A tyrosine on a short loop, with a proline beside it and lysines on the flanking strands, marked the site on this target, a metal-dependent transcriptional regulator from Enterococcaceae. The binder was an antibody Fv, numbered sequentially along each chain.

Target sequence: MKEVFMKIYSAEKEEYLKLIDKNQAEEGTVRNHKLAEQLGIANSSVTEMFLKMSQKGLIVYKPYKGVKLTEEGAAHIFYGKPKK

Starting design: VH: QVQLQESGPGLVKPSETLSLTCTVSGGSISGGKNYWGWIRQPPGKGLEWIGSIFYILSPDYNPSLKSRVTISVDTSKNQFSLKMNSMTAADTAVYYCARIPFNDDDPDYGDSLEGFDYWGQGTLVTVSS VL: QSALTQPPSVSGAPGQRVAISCTGSSANFGADNPVHWYQQLPRTAPKLLIYGNDKRPSGVPDRFSGSQSGTSASLVITGLQPEDEADYFCQSQGNFDTGAVFGTGTKVTVL

The two are predicted to dock like this:
């Protein structure tokens, strides 16, 4: 059996992925303002996380236009753990 | 004060690749929250956005041009560049580079791009047919 | 990707008021999509005139003002002066799939 590794991300990144998935189902893209309101933090803190997550290939982020999950980002929501 | 200057050939043969470079001075491409864009204007016509880049992200491209455009950054030279393949007479235009401030805490819009606030002088690229 | 619609030209005498409309689709233009405006003097690069619907960069006179309502935006020039004769372009941020969109341009003529 071929062993498949998925990266483990912080609980914070996993929380962002889940919120992005939830909001993306309703609106197509997810704005930083929306997540900042939901998380109770500054817009700039959400933007900093979006930049980090985009560099890791979990989301596509376009300022003002929002974020969308990549296939990798969506996979982490469903599996959240490394596979054997 | 930030200044932008386009450089590259003014004449390109049909079917060949345009290569332009924008040199940024008075500020750093990697030092702030700014996007860097390419816009073109055919003589006597309107403005067309080609694409923009934030130095740590993938470029964002006009979908009508995406198949033949590449934008890249060289932070060590403080430059960003445009390559456009398969040039035709319809691509004859003045090409501008410009800066787009990125505001990540706008009270009205959250994160926003605040328009193209500094422009290069433009460079005419003619495609001879 | 469709350009934003502007009238081809408007004119006014010195001291008068002119207004330039800018209309787009709800997908790339609307309440959550601020509009920017540019002035382009002959044979020069565009200059940012209004950003975020109604904000003026430093150095832009207060006789220039902008507004947005629904899928329409407006640039107003009061106290029209000879040096205001130029082309004016609106621009929206577009949406996730389209990117930035410019208007068709409006030539302002000072009579």
């Amino acid at each position: 059996m071929k062993e498949v590794f998925m990266k483990i991300y912080s609980a914070e990144k996993e929380e962002y992925l889940k919120l992005i998935d939830k909001n993306q189902a309703e609106e197509g893209t997810v704005r930083n303002h929306k997540l900042a309101e939901q998380l109770g933090i500054a817009n700039s803190s959400v933007t900093e996380m979006f930049l980090k997550m985009s560099q890791k290939g979990l989301i596509v982020y376009k300022p003002y236009k929002g974020v969308k999950l990549t296939e990798e980002g969506a996979a982490h929501i469903f599996y959240g753990k490394p596979k054997k | 004060q930030v200044q932008l200057q386009e450089s590259g050939p003014g004449l390109v043969k049909p079917s060949e690749t345009l290569s332009l470079t924008c040199t940024v001075s008075g500020g750093s491409i990697s030092g702030g929250k700014n996007y860097w864009g390419w816009i073109r204007q055919p003589p006597g016509k309107g403005l067309e956005w080609i694409g923009s880049i934030f130095y740590i992200l993938s470029p964002d491209y006009n979908p009508s041009l995406k198949s033949r455009v590449t934008i890249s950054v060289d932070t060590s030279k403080n430059q960003f560049s445009l390559k456009m393949n398969s040039m035709t007479a319809a691509d004859t235009a003045v090409y501008y580079c410009a800066r787009i401030p990125f505001n990540d805490d706008d009270p009205d819009y959250g994160d926003s791009l605040e328009g193209f606030d500094y422009w290069g002088q433009g460079t005419l690229v003619t495609v001879s047919s | 990707q469709s350009a934003l619609t502007q009238p081809p030209s408007v004119s006014g005498a010195p001291g008068q008021r002119v207004a330039i409309s800018c209309t787009g689709s709800s997908a790339n233009f609307g309440a959550d999509n601020p509009v920017h405006w540019y002035q382009q003097l002959p044979r020069t690069a565009p200059k940012l005139l209004i950003y975020g619907n109604d904000k003026r960069p430093s150095g832009v006179p207060d006789r220039f003002s902008g507004s947005q309502s629904g899928t329409s935006a407006s640039l107003v020039i009061t106290g029209l002066q000879p040096e205001d004769e130029a082309d004016y372009f609106c621009q929206s941020q577009g949406n996730f799939d389209t990117g930035a969109v410019f208007g068709t341009g409006t030539k302002v003529t000072v009579l």

All structures and binding outcomes were computed, and none was measured at the bench. Each variant was built on the incumbent, the best design up to that point.

## Variant 1

Heavy-chain D60Q replaced an aspartate that formed salt bridges with target Lys62 and Lys65. Predicted binding was reduced. Glutamine still touched Lys62 but made neither bridge, and light-chain Asp97 lost its bridge to target Lys68. A negative charge probably suited this lysine-rich patch.

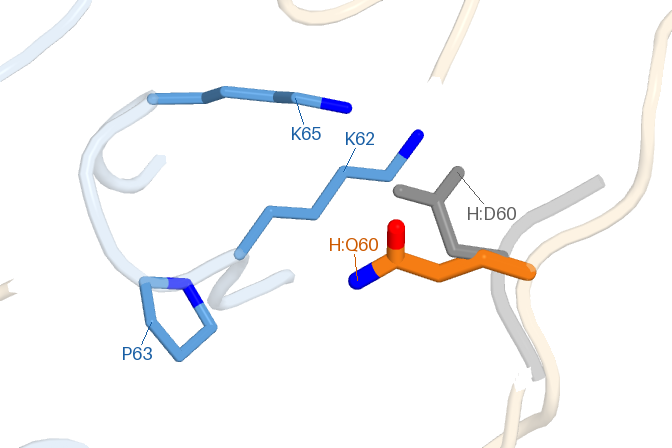
Heavy-chain D60Q, with the old side chain gray, the new one orange, and target Lys62, Pro63 and Lys65 blue. In every panel, a dashed line is a polar contact in that particular model; a bond that most other predictions lack is treated as absent in the text.

## Variant 2

Heavy-chain F54M and D104V altered a phenylalanine resting on target Leu51 and an aspartate against target Ser44 and Thr47. The variant ranked about level with the incumbent, which stayed. Met54 only grazed Leu51 and Val104 kept just Thr47, suggesting that neither original side chain was essential.

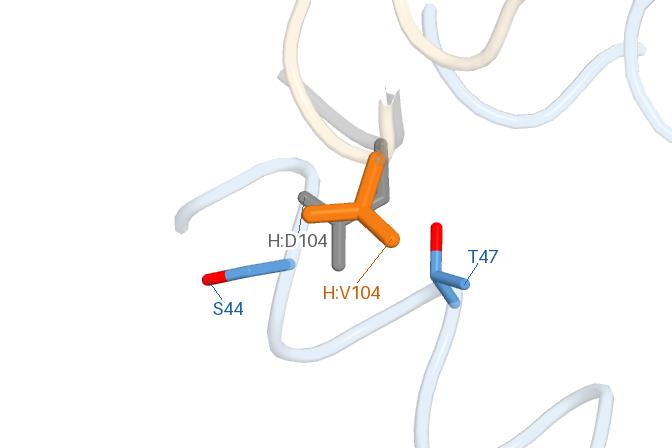
Heavy-chain D104V beside target Ser44 and Thr47.

## Variant 3

Light-chain Q93D and F96W came together. Gln93 had touched target Tyr64, while Phe96 lay across target Thr29, Val60, Lys62 and Lys65 through Lys68. The pair ranked better and became the incumbent.

Asp93 made a backbone hydrogen bond to target Lys65, and Trp96 covered nearly the same patch as before, keeping the backbone bond to Lys62. Salt bridges to target Lys65 and Lys68 were lost. The larger ring may have suited the valines and the lysines' hydrocarbon stems, but neither change was tested alone.

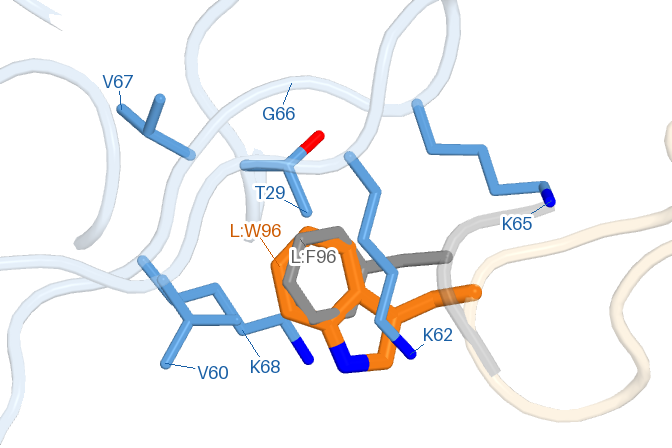
Light-chain F96W with target Thr29, Val60, Lys62 and Lys65 through Lys68.

## Variant 4

Heavy-chain Y35I changed a residue on target Pro63, and heavy-chain D104R one that contacted target Asn32, Ser44 and Thr47. Predicted binding was essentially unchanged, and neither was kept. Ile35 still met Pro63, while Arg104 reached target Leu51 and formed a salt bridge with Glu48. The binder shifted and lost hydrogen bonds to target Arg31 and Asn43, perhaps cancelling any gain.

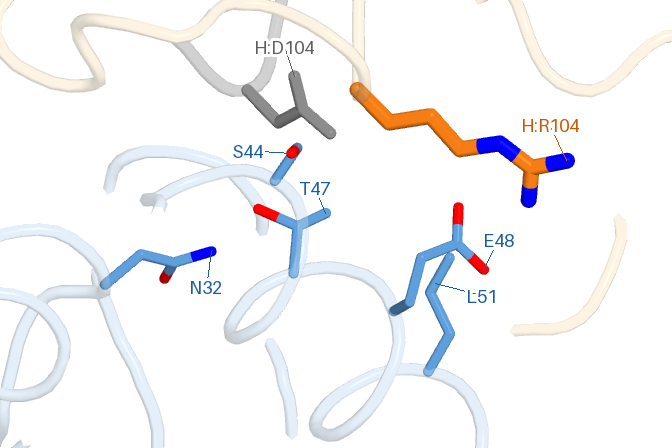
Heavy-chain D104R with target Asn32, Ser44, Thr47, Glu48 and Leu51.

## Variant 5

Heavy-chain L57F enlarged a leucine lying against target Leu51 and Ser54. It scored below the incumbent. The ring kept both contacts and added target Tyr61, so the contacts did not explain the decline.

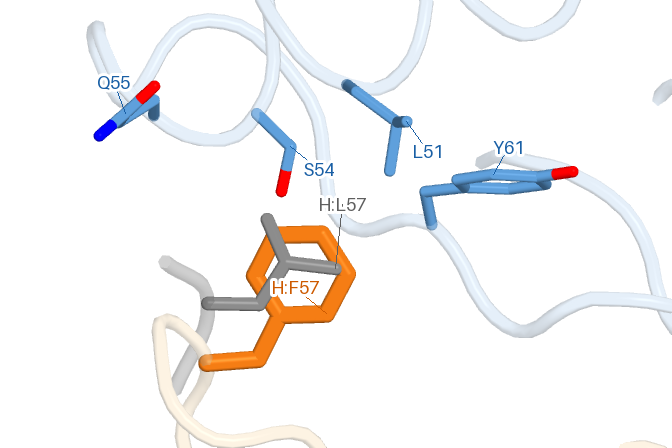
Heavy-chain L57F near target Leu51, Ser54, Gln55 and Tyr61.

## Variant 6

Heavy-chain D111N neutralized a CDR-H3 aspartate that formed a salt bridge with target Arg31, hydrogen-bonded to Tyr61 and contacted Asn32, Pro63 and Tyr64. The ranking hardly moved, and the incumbent stood. Asparagine hydrogen-bonded to target Asn32, Asn43, Thr47, Tyr61 and the Pro63 backbone, which plausibly made up for the lost bridge.

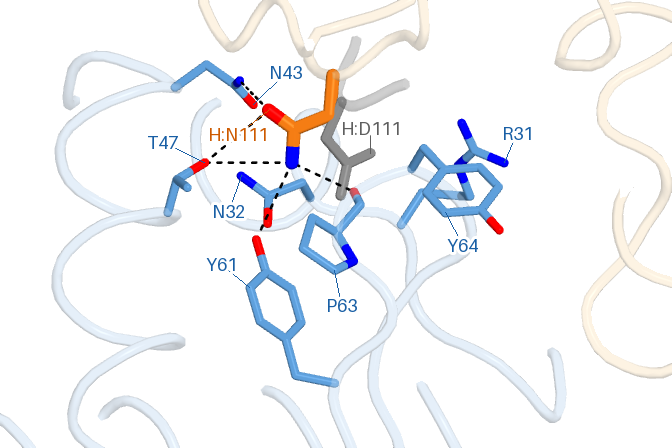
Heavy-chain D111N among target Arg31, Asn32, Asn43, Thr47, Tyr61, Pro63 and Tyr64.

## Variant 7

Heavy-chain I56T altered a contact with target Gln55, and light-chain W96Y replaced the ring over the target's Val60 and Val67 patch. Predicted binding was weaker. Thr56 kept Gln55, and Tyr96 hydrogen-bonded to the Val60 backbone, but CDR-H3 lost hydrogen bonds to target Arg31, Asn32 and Asn43. Those losses may have mattered, though either change could have caused them.

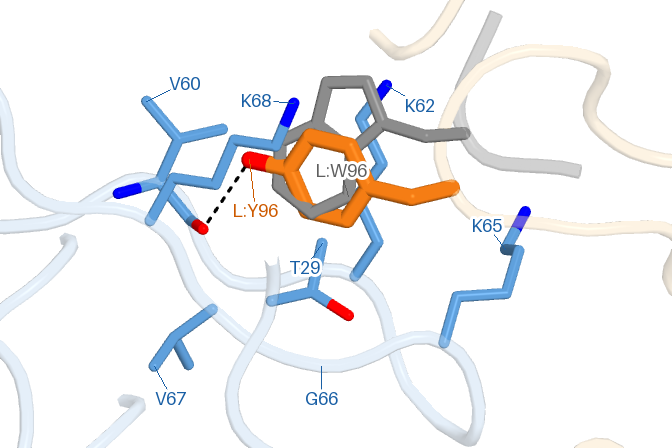
Light-chain W96Y with target Thr29, Val60, Lys62 and Lys65 through Lys68.

## Variant 8

Heavy-chain D111A trimmed the aspartate bonded to target Arg31 and Tyr61, while light-chain N33W replaced an asparagine on target Tyr64. The variant ranked far worse. Ala111 touched only target Asn32, and Trp33 sat against target Lys65 instead of Tyr64. The loss of polar contacts at both positions was a likely cause.

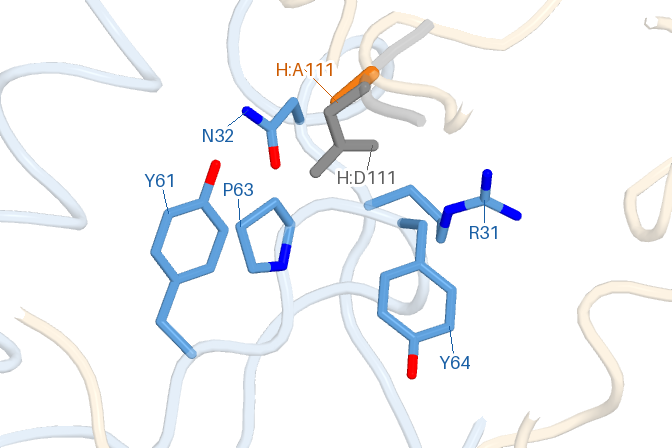
Heavy-chain D111A with target Arg31, Asn32, Tyr61, Pro63 and Tyr64.

## Variant 9

Heavy-chain D60W and D111W replaced the aspartates paired with target Lys62 and Arg31, respectively. This design scored below the incumbent. Trp60 lay along target Lys62 and Lys65, and Trp111 met only target Tyr64. Both salt bridges disappeared and heavy-chain Phe102 left target Thr47 and Tyr61, suggesting that bulk was a poor substitute for the polar fit.

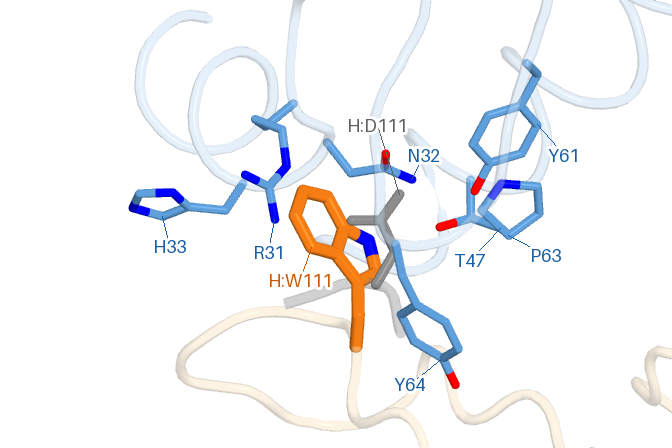
Heavy-chain D111W with target residues including Arg31, Asn32, Tyr61 and Tyr64.

## Variant 10

Heavy-chain D111H changed only the partner of target Arg31 and Tyr61. Predicted binding was reduced. Histidine hydrogen-bonded to target Thr47 and Tyr61 but lost Arg31, and heavy-chain Phe102 again came away from Thr47 and Tyr61. Since neutral asparagine had been tolerated, size or shape probably mattered more than charge.

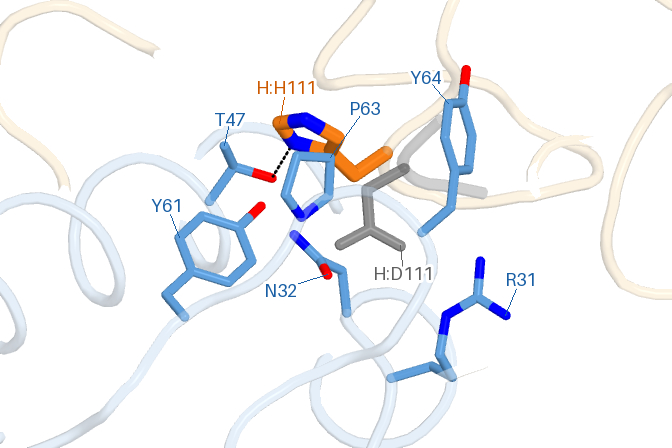
Heavy-chain D111H among target Arg31, Asn32, Thr47, Tyr61, Pro63 and Tyr64.

## Variant 11

Heavy-chain G110T and light-chain G94L added side chains to two glycines, the first skimming target Arg31, Asn32 and His33, the second target Lys65. Together they ranked worse. Neither new residue held a consistent contact, and the binder moved on the target. One or both loops may have needed glycine's flexibility.

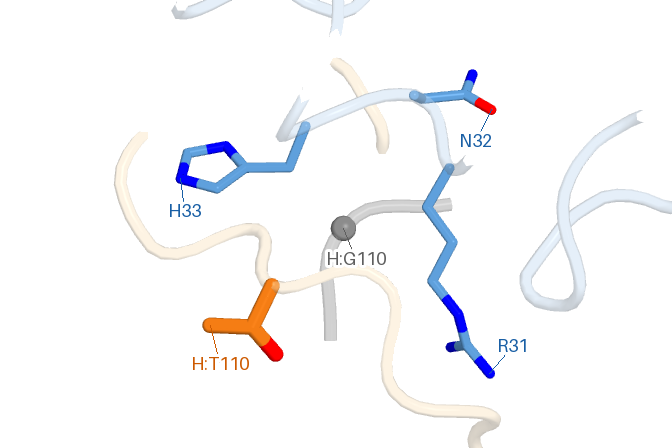
Heavy-chain G110T near target Arg31, Asn32 and His33.

## Variant 12

Heavy-chain L57M and D111Y replaced the leucine on target Leu51 and Ser54 and the aspartate bonded to target Arg31 and Tyr61. Predicted binding was much weaker. Met57 touched target Leu51, Tyr61 and Pro63, while Tyr111 lay against target Asn32, Thr47, Pro63 and Tyr64 without the former polar bonds. Heavy-chain Phe102 again lost contacts, consistent with crowding by a ring at 111, although methionine may have contributed.

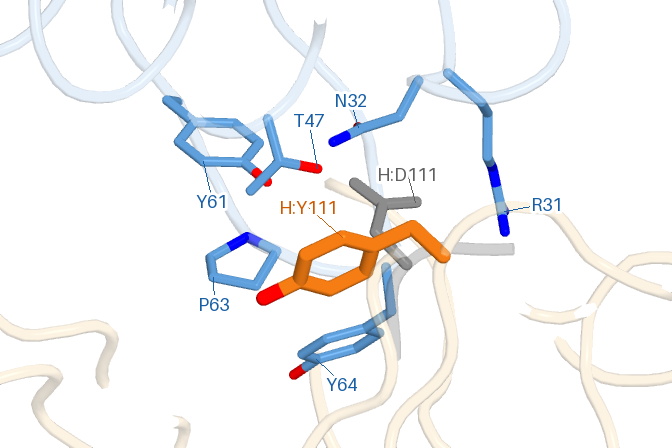
Heavy-chain D111Y with target Arg31, Asn32, Thr47, Tyr61, Pro63 and Tyr64.

## Variant 13

Light-chain N95L changed a CDR-L3 asparagine that only brushed target Lys65. Predicted binding was improved, and the change was carried forward. Leucine made equally little contact, while light-chain Trp96 gained target Gly66 and light-chain Asn33 lost its backbone bond to target Tyr64. The loop may have settled differently, but the contacts offered no clear explanation.

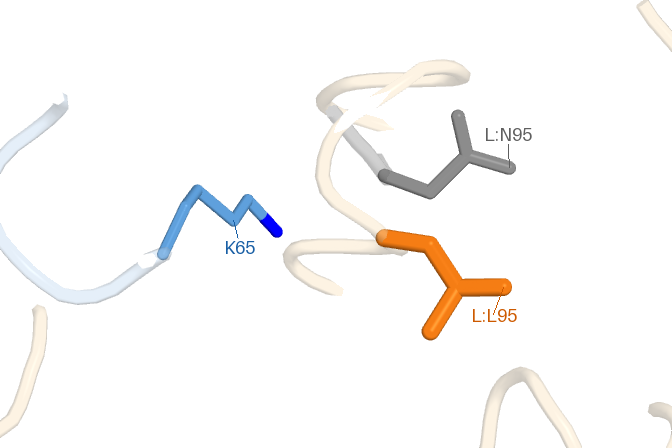
Light-chain N95L beside target Lys65.

## Variant 14

Heavy-chain F102W was combined with heavy-chain D111N. In the new incumbent, Phe102 rested on target Pro63 and Tyr64, and Asp111 bonded to target Arg31 and His33. The combination ranked worse. Trp102 touched target Thr47, Leu51 and Pro63, and Asn111 again formed a polar network, but light-chain backbone bonds to target Tyr64 and Lys65 were lost. Tryptophan seemed the likelier cause, though asparagine had been tested alone only in an earlier incumbent.

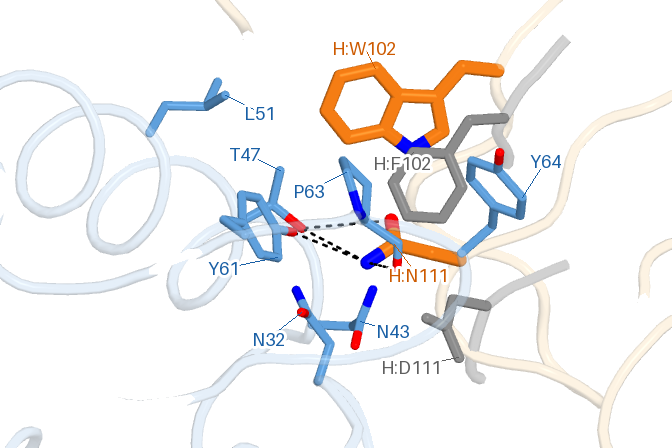
Heavy-chain D111N and F102W with target Asn32, Asn43, Thr47, Leu51, Tyr61, Pro63 and Tyr64.

## Variant 15

Heavy-chain L57D replaced a leucine then touching target Leu51, Tyr61 and Pro63, and heavy-chain G110A a glycine whose backbone bonded to target Asn43. The variant scored far below the incumbent. It could not be placed reliably on the target, so no contacts could be read. A charge against a hydrophobic patch, a stiffened CDR-H3, or both might have been responsible.

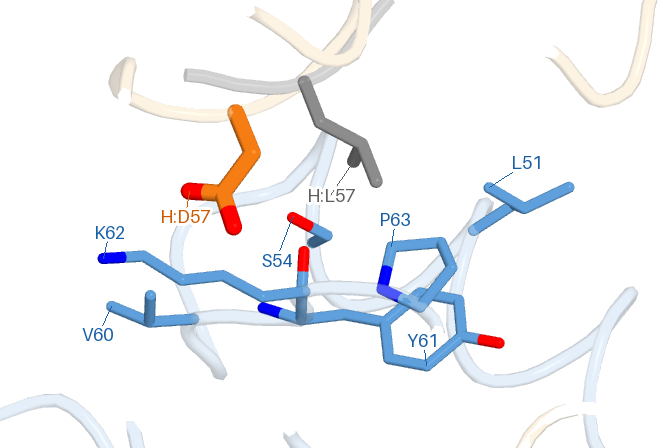
Heavy-chain L57D with target Leu51, Ser54 and Val60 through Pro63.

## Variant 16

Heavy-chain K33Y replaced a lysine at the fringe of target Ser44 and Glu48, and light-chain N33D an asparagine by then only grazing target Tyr64. Predicted binding was stronger, and both were kept. Heavy-chain Tyr33 settled on target Leu51, while light-chain Asp33 lay against Tyr64 and hydrogen-bonded to it. Tyr64 also gained heavy-chain Ser112 but lost a backbone bond from light-chain Asp32. Firming up two marginal contacts probably helped, in unknown proportions.

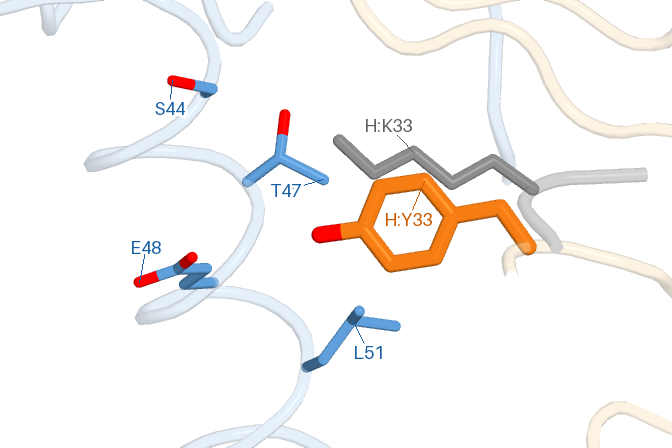
Heavy-chain K33Y near target Ser44, Thr47, Glu48 and Leu51.

## What the predictions favored

The best design carried heavy-chain K33Y and light-chain N33D, Q93D, N95L and F96W. It ranked far better than the start, with a confidently predicted interface.

Final design: VH: QVQLQESGPGLVKPSETLSLTCTVSGGSISGGYNYWGWIRQPPGKGLEWIGSIFYILSPDYNPSLKSRVTISVDTSKNQFSLKMNSMTAADTAVYYCARIPFNDDDPDYGDSLEGFDYWGQGTLVTVSS VL: QSALTQPPSVSGAPGQRVAISCTGSSANFGADDPVHWYQQLPRTAPKLLIYGNDKRPSGVPDRFSGSQSGTSASLVITGLQPEDEADYFCQSDGLWDTGAVFGTGTKVTVL

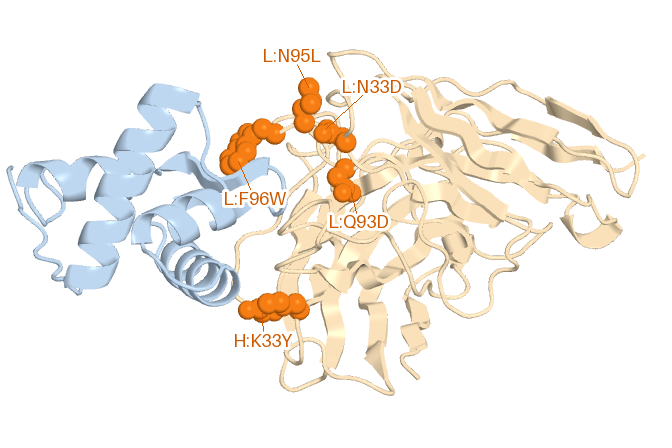
The final complex, with the target pale blue, the binder pale orange and side chains that differ from the start as orange spheres.

The predictions favored enclosing the target's Pro63 and Tyr64 loop. Heavy-chain Tyr35, Phe102 and Leu113 gave the proline hydrophobic cover, while heavy-chain Tyr109 and Ser112 and light-chain Pro34 surrounded the tyrosine, with light-chain Asp33 as a small hydrogen-bonding partner.

On the neighboring strands, the favored arrangement was a broad aromatic, light-chain Trp96, with light-chain Asp93 and Leu95 making backbone bonds to target Lys65 and an acid at heavy-chain 60 facing target Lys62. The target helix around Leu51 and Gln55 was met by aromatics at heavy-chain 33 and 54 and aliphatic side chains at 56 and 57. Near target Arg31 and Tyr61, heavy-chain 111 did best as a compact polar residue, aspartate or asparagine.

Single changes argued against histidine at heavy-chain 111, phenylalanine at 57 and glutamine at 60. Paired changes warned, less directly, against alanine or larger rings at heavy-chain 111, an acid at 57, tryptophan at 102, and replacing the glycines at heavy-chain 110 and light-chain 94. Added contacts alone were no assurance of stronger predicted binding.